Fitting a minibinder to a staphylococcal TIGR01741 family protein

An exposed aromatic ring, small polar groups and acidic side chains share one patch on this Staphylococcus TIGR01741 family protein. A binder has to cover the nonpolar surface while giving the polar groups partners in exchange for the water they lose. Every structure and outcome here comes from computation, with nothing measured by experiment.

Target sequence: MSFESKLNKQYNKIANHVSDMIPGPWEKVYLVAYMKGYASQVIFFFTVPQKDELYYSEHIPKDFGVSRDKYGQRVFRLCDLFDDLNAIFVKYGQEQFGTCEFDFTIEGNLNVSFEYIDWKASNFSPSEKFDYYRYKKFGILPKFQYQIDDLHVVEKYVKENQGK

Starting minibinder, 78 residues: MPIRVWDRETGDLVTEIEAEDPDLEDADTMEEIIAAIAAYLDDPDITVLIQYFPGGAELVVTTADGDEREFDVLIRPR

Predicted structure:
């Protein structure tokens, strides 16, 4: 089986698992995985039909009445699925990514992209990477100036370290 | 390199600690940060949970009244 065929199967496993994590109807999912190192950070945002609101995955227990424990188990599985994706890159001798983004719809449109940024070499917090993704993707600035200042430092780091 | 402590709820700079080689796992350093937070909150009986990451820590602070407050501890050259 080719590298691309293995990837496409893994992409579908990830998208299906995320769909199962969302308790009700949804239209679009925006996911980011920050990899490289022992700890991964996988978060996503989603929209629901006829609502003008962007839902955050970590709020699923509160917003939808899902037990914190069950949600946590599903997050662990999601992280495992991204570890499996990374293992495909390793098995086929491919350069390992630092960022993976999924954009997909209920209609079955799926876009997957990779960035080869060394996040472990940077001293950026999970909150700073969250702020960067949310601003880059949706144009939403963090609330406080120190967070905005840090966001611009992340933007500069990415620009200066693009492509490896 | 300065260690800066921010209140995530208000955006206030709680304290700034000058250090040449800051180490948040050093007990004296962390005690100074916690003392600054306790003084800032005017609450000597806080409980702190610490999540370390490269370049800093996130602190979840429980006050004597049971409120939870979050603080960013960041080590940055800026």
């Amino acid at each position: 089986m080719s590298f691309e065929s293995k990837l496409n199967k893994q992409y579908n496993k990830i998208a299906n698992h995320v769909s199962d994590m969302i308790p009700g109807p949804w239209e679009k999912v925006y996911l980011v995985a920050y990899m490289k190192g022992y700890a991964s950070q996988v978060i996503f945002f989603f929209t629901v039909p006829q609502k003008d609101e962007l839902y955050y995955s970590e709020h699923i227990p509160k917003d939808f009445g899902v037990s914190r424990d069950k949600y946590g188990q599903r997050v662990f599985r999601l992280c495992d699925l991204f570890d499996d994706l990374n293992a495909i890159f390793v098995k086929y001798g491919q350069e390992q990514f630092g960022t993976c983004e999924f954009d997909f719809t209920i209609e079955g449109n799926l876009n997957v992209s990779f960035e080869y940024i060394d996040w472990k070499a940077s001293n950026f917090s999970p909150s700073e990477k969250f702020d960067y993704y949310r601003y880059k993707k949706f144009g939403i600035l963090p609330k406080f100036q120190y967070q905005i200042d840090d966001l611009h430092v992340v933007e500069k780091y990415v620009k200066e370290n693009q492509g490896k | 390199m300065p260690i800066r402590v921010w209140d995530r709820e208000t955006g206030d700079l709680v304290t700034e600690i000058e250090a040449e080689d800051p180490d948040l796992e050093d007990a004296d350093t962390m005690e100074e940060i916690i003392a600054a937070i306790a003084a800032y909150l005017d609450d000597p009986d806080i409980t702190v949970l610490i999540q370390y990451f490269p370049g800093g820590a996130e602190l979840v602070v429980t006050t004597a009244d049971g409120d939870e407050r979050e603080f960013d501890v960041l080590i940055r050259p800026r």

At the start, binder Trp6, Asp72 and Leu74 surround target Tyr146. Binder Phe53 and Pro54 rest on target Ser125 and Asn123, while binder Arg76 pairs with target Glu128, and binder Arg78 with Glu128 and Asp150. Each trial makes replacements in the reference, meaning the best design so far.

Trial 1 combines E9V and F53Y. Binder Glu9, in a loop, grazes target Lys143 and Phe144, and Phe53, on strand 3, lies against target Ser125. The variant comes out behind in the prediction. It has no reliable pose, so there are no contacts to show which replacement is responsible.

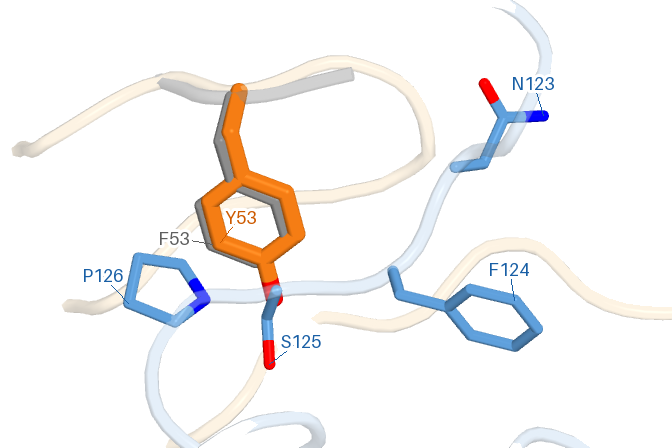
F53Y near target Asn123, Phe124, Ser125 and Pro126, with the old side chain gray, the new one orange and target residues blue. Only one of the repeated predictions is pictured each time, with dashes for its possible hydrogen bonds; the description keeps to bonds found in a majority of the models.

Trial 2 makes T47V and L74K. Binder Thr47, on strand 3, has no lasting target contact, while Leu74, on strand 5, leans on target Tyr146. This pair comes out ahead and becomes the reference. Val47 stays off the interface, but Lys74 keeps the tyrosine contact and adds salt bridges to target Glu128 and Asp150. Lysine plausibly suits the spot because its hydrocarbon stem covers the ring while its charged tip reaches the acids, though it is not tested alone.

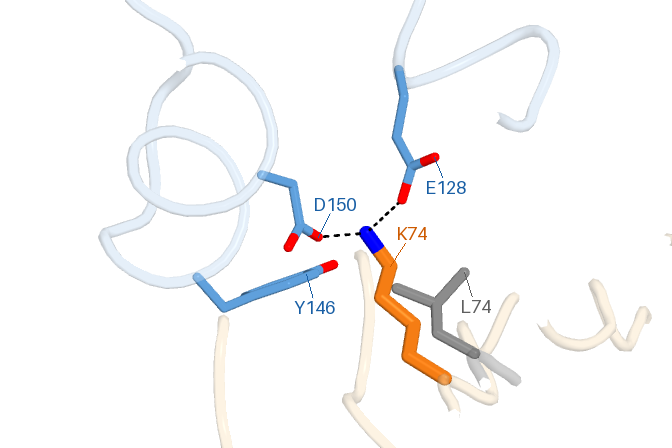
L74K with target Glu128, Tyr146 and Asp150.

In trial 3, D7Q accompanies E58N. Binder Asp7, on strand 1, skims target Tyr146, and Glu58, on strand 4, hydrogen bonds to target Ser127. The prediction puts the variant ahead, and both replacements are kept. The new amides touch those same residues only lightly, and Lys74 stops packing on Asp150. However, binder Arg8 now lies against target Ser127, forms a salt bridge with Asp131 and makes a backbone hydrogen bond to Gln147. Removing two negative charges may help this arginine settle on an acidic surface.

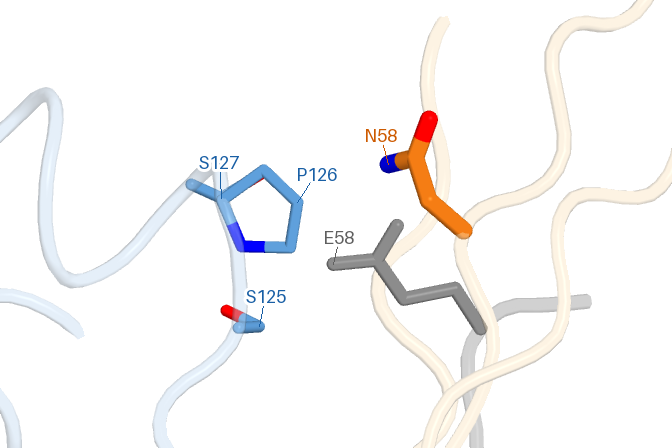
E58N beside target Ser125, Pro126 and Ser127.

Trial 4 tests P2V on strand 1, where binder Pro2 has no steady contact with the target. It comes out ahead and is carried forward. Val2 makes no steady contact either, so the interface offers no explanation. Valine generally suits a strand better than proline and may steady the fold.

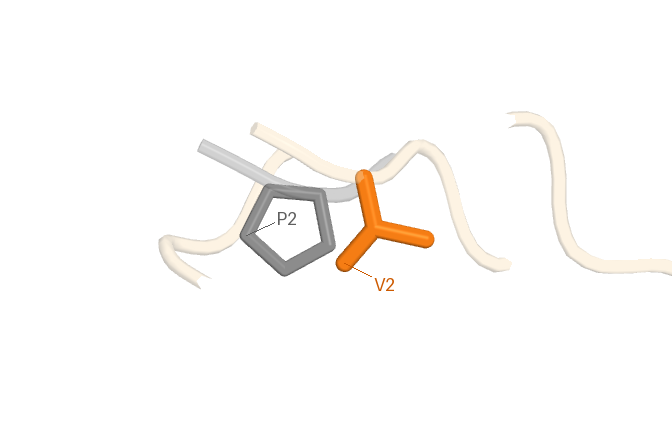
P2V, with no target residue close enough to draw.

Trial 5 pairs Q7I with E68S. Binder Gln7 brushes target Tyr146, and binder Glu68, on strand 5, forms a salt bridge with target Arg68. Here the variant comes out behind. Ile7 still brushes the ring, Ser68 only grazes the arginine, and binder Lys74 no longer packs on Tyr146. Losing the charge pair is a likely cost, although Ile7 may share the blame.

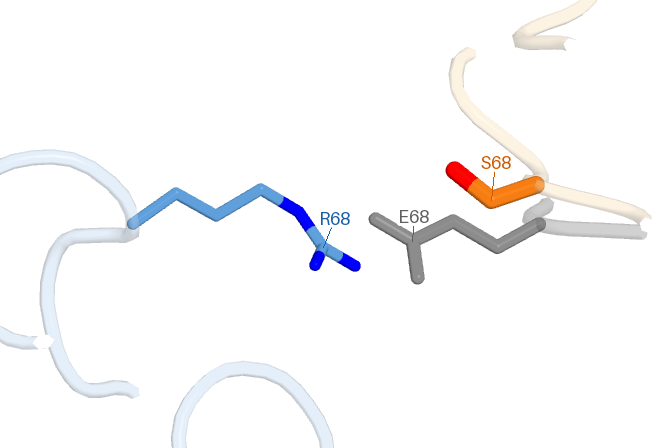
E68S opposite target Arg68.

Trial 6 introduces G55A in a loop and T62I on strand 4, where neither old residue holds a target contact. Together they come out ahead in the prediction and join the reference. Ala55 lightly touches target Asn123, and Ile62 target Arg68. Such faint contacts explain little; a stiffer loop or a more stable strand might contribute.

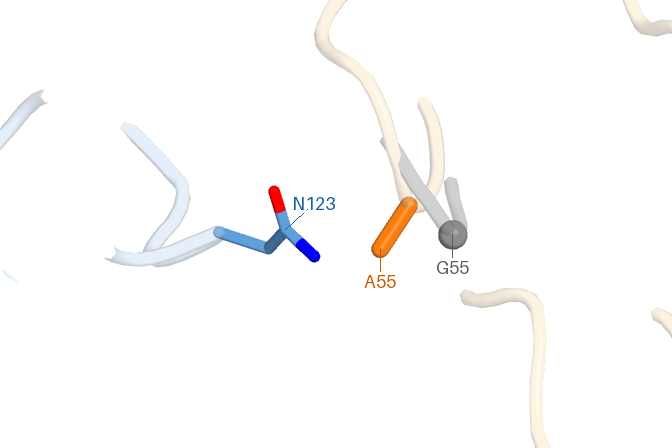
G55A next to target Asn123.

Q51N and V60T make up trial 7. Binder Gln51, on strand 3, just reaches target Ser40 and Pro126, while Val60, on strand 4, has no steady partner there. The variant comes out about level, so the reference stands. The shorter Asn51 grazes only Pro126 and Thr60 gains nothing, suggesting that the touch on Ser40 matters little.

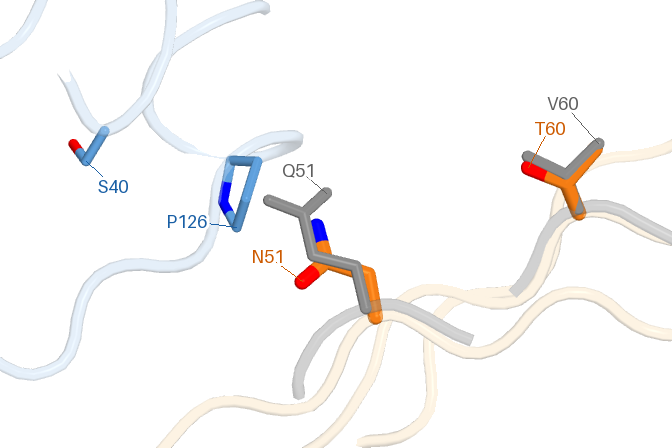
Q51N and V60T with target Ser40 and Pro126.

Trial 8 makes the single replacement W6Y on strand 1, where binder Trp6 packs against target Tyr146. Tyrosine comes out behind. It still meets the target ring, so an aromatic contact alone does not match the original. The broader indole of tryptophan probably covers this surface better.

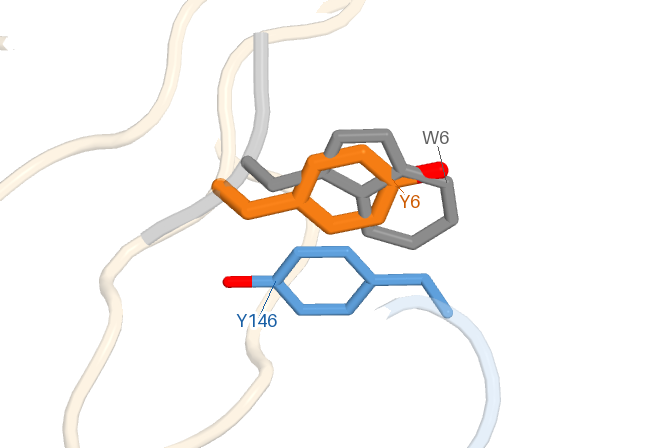
W6Y against target Tyr146.

Trial 9 brings together W6L, E9S, Q51F and I62L. Binder Trp6 rests on target Tyr146, while Glu9 skims target Phe144, Gln51 skims Ser40 and Pro126, and Ile62 skims Arg68. The combination comes out far behind in the prediction. Leu6 keeps the tyrosine contact, Ser9 grazes Lys143 and Phe144, and Leu62 packs on Arg68, but Phe51 finds no steady partner and binder Arg76 loses its bridge to target Glu128. A cost from shrinking position 6 would agree with W6Y, though the replacements cannot be separated.

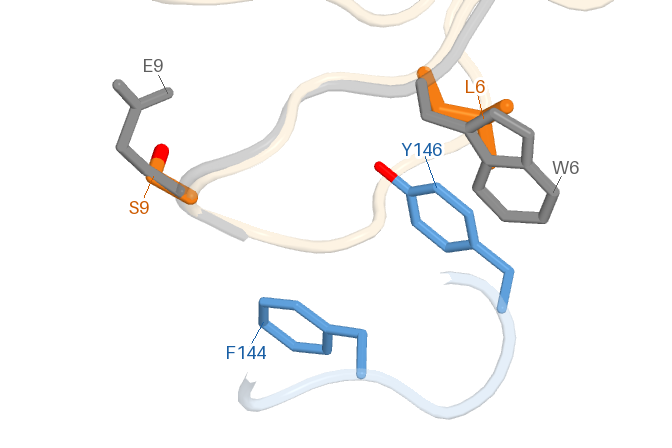
W6L and E9S with target Phe144 and Tyr146.

Trial 10 applies I62L, E68K, D72I and R76Q. Binder Ile62 brushes target Arg68, with which binder Glu68 pairs. Also on strand 5, Asp72 hydrogen bonds to target Ser127 and Tyr146 and packs on the latter, and Arg76 bridges to target Glu128 and Asp150. This variant comes out far behind, with no dependable pose. Reversing one charge and removing two others presumably dismantles much of the strand's polar network, but no single replacement can be blamed.

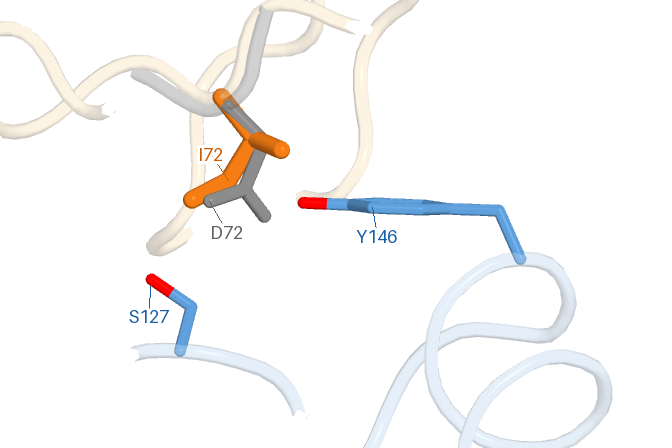
D72I, with the variant laid onto the earlier design's pose, near target Ser127 and Tyr146.

Trial 11 is E9D, at the binder loop residue that grazes target Phe144. The prediction has it about even, and it is not kept. Asp9 retains both the charge and the light touch, so the acid's length seems unimportant here.

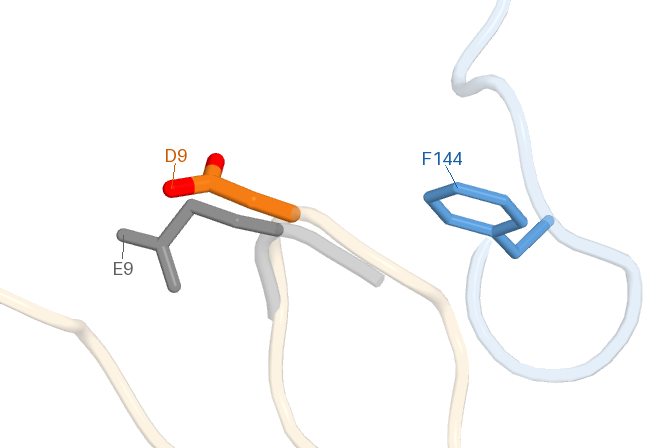
E9D near target Phe144.

Trial 12 combines E9D, Y40Q, Q51N and Y52R. Binder Glu9 skims target Phe144, and Gln51 skims target Ser40 and Pro126. Tyr40 on the binder's helix and Tyr52 on strand 3 have no steady target contact. The set comes out ahead, and all four enter the reference. Asp9 still grazes Phe144 and Asn51 only Pro126, while Gln40 and Arg52 stay off the interface, so contacts do not explain the gain. Since E9D and Q51N appeared in level trials, the tyrosine replacements may be acting through the fold or overall charge.

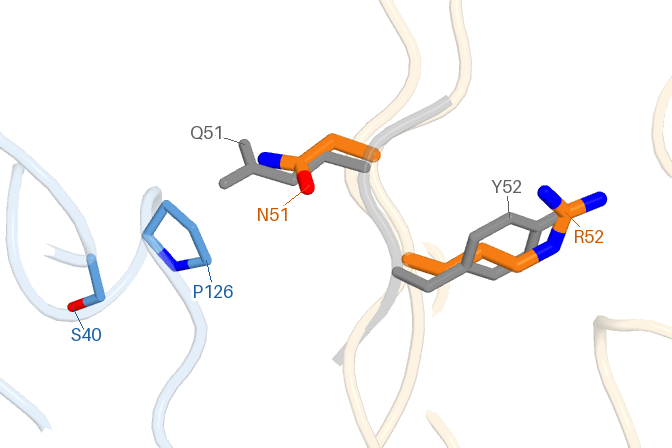
Q51N and Y52R with target Ser40 and Pro126.

Trial 13 joins F53I to E68R. Binder Phe53 lies across target Ser125 and Pro126, and binder Glu68 pairs with target Arg68. The result comes out behind the reference. Ile53 keeps only Ser125, and the binder's new arginine packs on target Glu58 in place of the old salt bridge. Binder Asn51, Pro54 and Ile62 gain packing, but Asn58 loses a hydrogen bond to target Ser127, and Arg76 both its salt bridges. The smaller side chain and reversed charge may together shift the binder away from its polar partners.

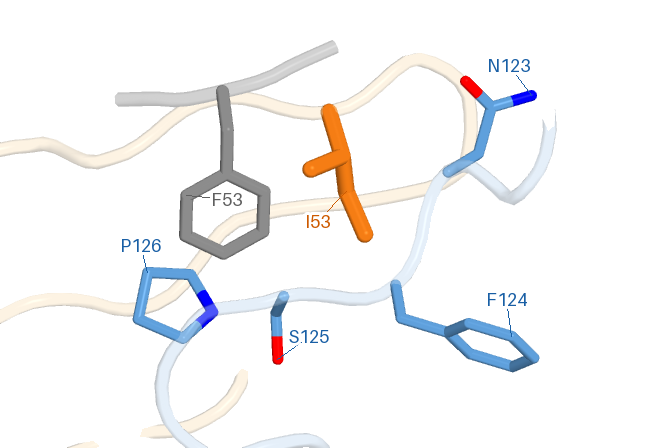
F53I beside target Asn123, Phe124, Ser125 and Pro126.

Trial 14 tests R8F. This binder loop arginine packs on target Ser127, pairs with Asp131 and makes a backbone hydrogen bond to Gln147. Phenylalanine comes out far behind in the prediction. It merely brushes target Phe144, Tyr146 and Gln147. Binder Pro54 and Lys74 gain some packing, but Phe53 loses Pro126, Asn58 a hydrogen bond to Ser127, and Glu68 its salt bridge. An uncharged ring cannot pair with Asp131, and the widespread losses suggest that Arg8 helps position the whole binder.

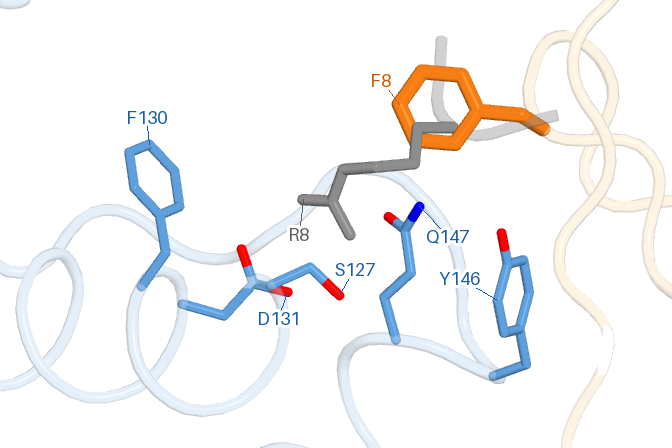
R8F among target Ser127, Phe130, Asp131, Tyr146 and Gln147.

Trial 15 makes T10I and N58L. Binder Thr10, in a loop, grazes target Phe144, and Asn58 by now hydrogen bonds to target Ser127, including its backbone. The pair comes out behind. Ile10 keeps the same faint touch, while Leu58 only skims Pro126 and Ser127. Leucine's side chain cannot form hydrogen bonds, which is the likelier cause.

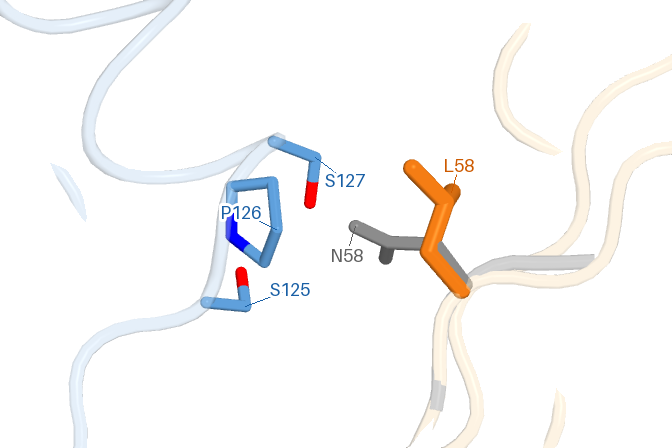
N58L near target Ser125, Pro126 and Ser127.

The best design is the one from trial 12, carrying P2V, D7Q, E9D, Y40Q, T47V, Q51N, Y52R, G55A, E58N, T62I and L74K. It comes out far ahead of the start in the prediction, with a confidently modelled interface.

Final sequence: MVIRVWQRDTGDLVTEIEAEDPDLEDADTMEEIIAAIAAQLDDPDIVVLINRFPAGANLVVITADGDEREFDVKIRPR

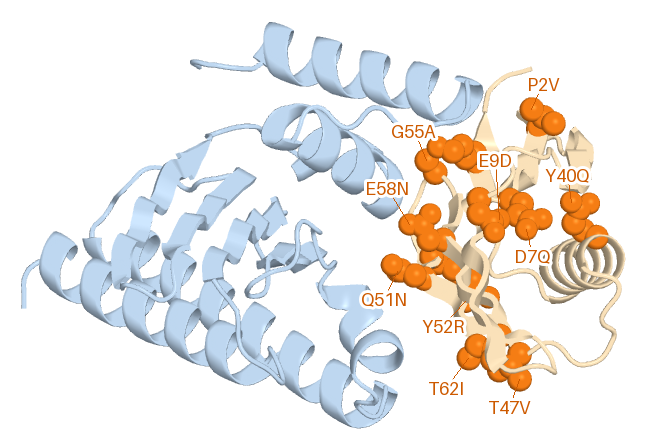
The whole final complex, with the target pale blue, the binder pale orange and side chains that differ from the start as orange spheres.

The predictions favor a binder that surrounds target Tyr146 with a broad ring at position 6, a hydrogen-bonding aspartate at 72 and a lysine stem at 74. They favor positive charges facing the target's acids, with Arg8 at Asp131 and Lys74 and Arg76 at Glu128 and Asp150, and an acid at binder position 68 facing target Arg68. Binder Asn58 and Asp72 supply polar partners for target Ser127, while Phe53 covers Ser125 and Pro126. Away from the interface, valine is preferred to proline at position 2.

The clearest things to avoid, each tested alone, are trading Arg8 for an uncharged ring and Trp6 for the smaller tyrosine. Combined replacements also argue, less directly, against removing or reversing the paired charges, putting hydrocarbon side chains at 58 or 72, and replacing Phe53 with tyrosine or isoleucine.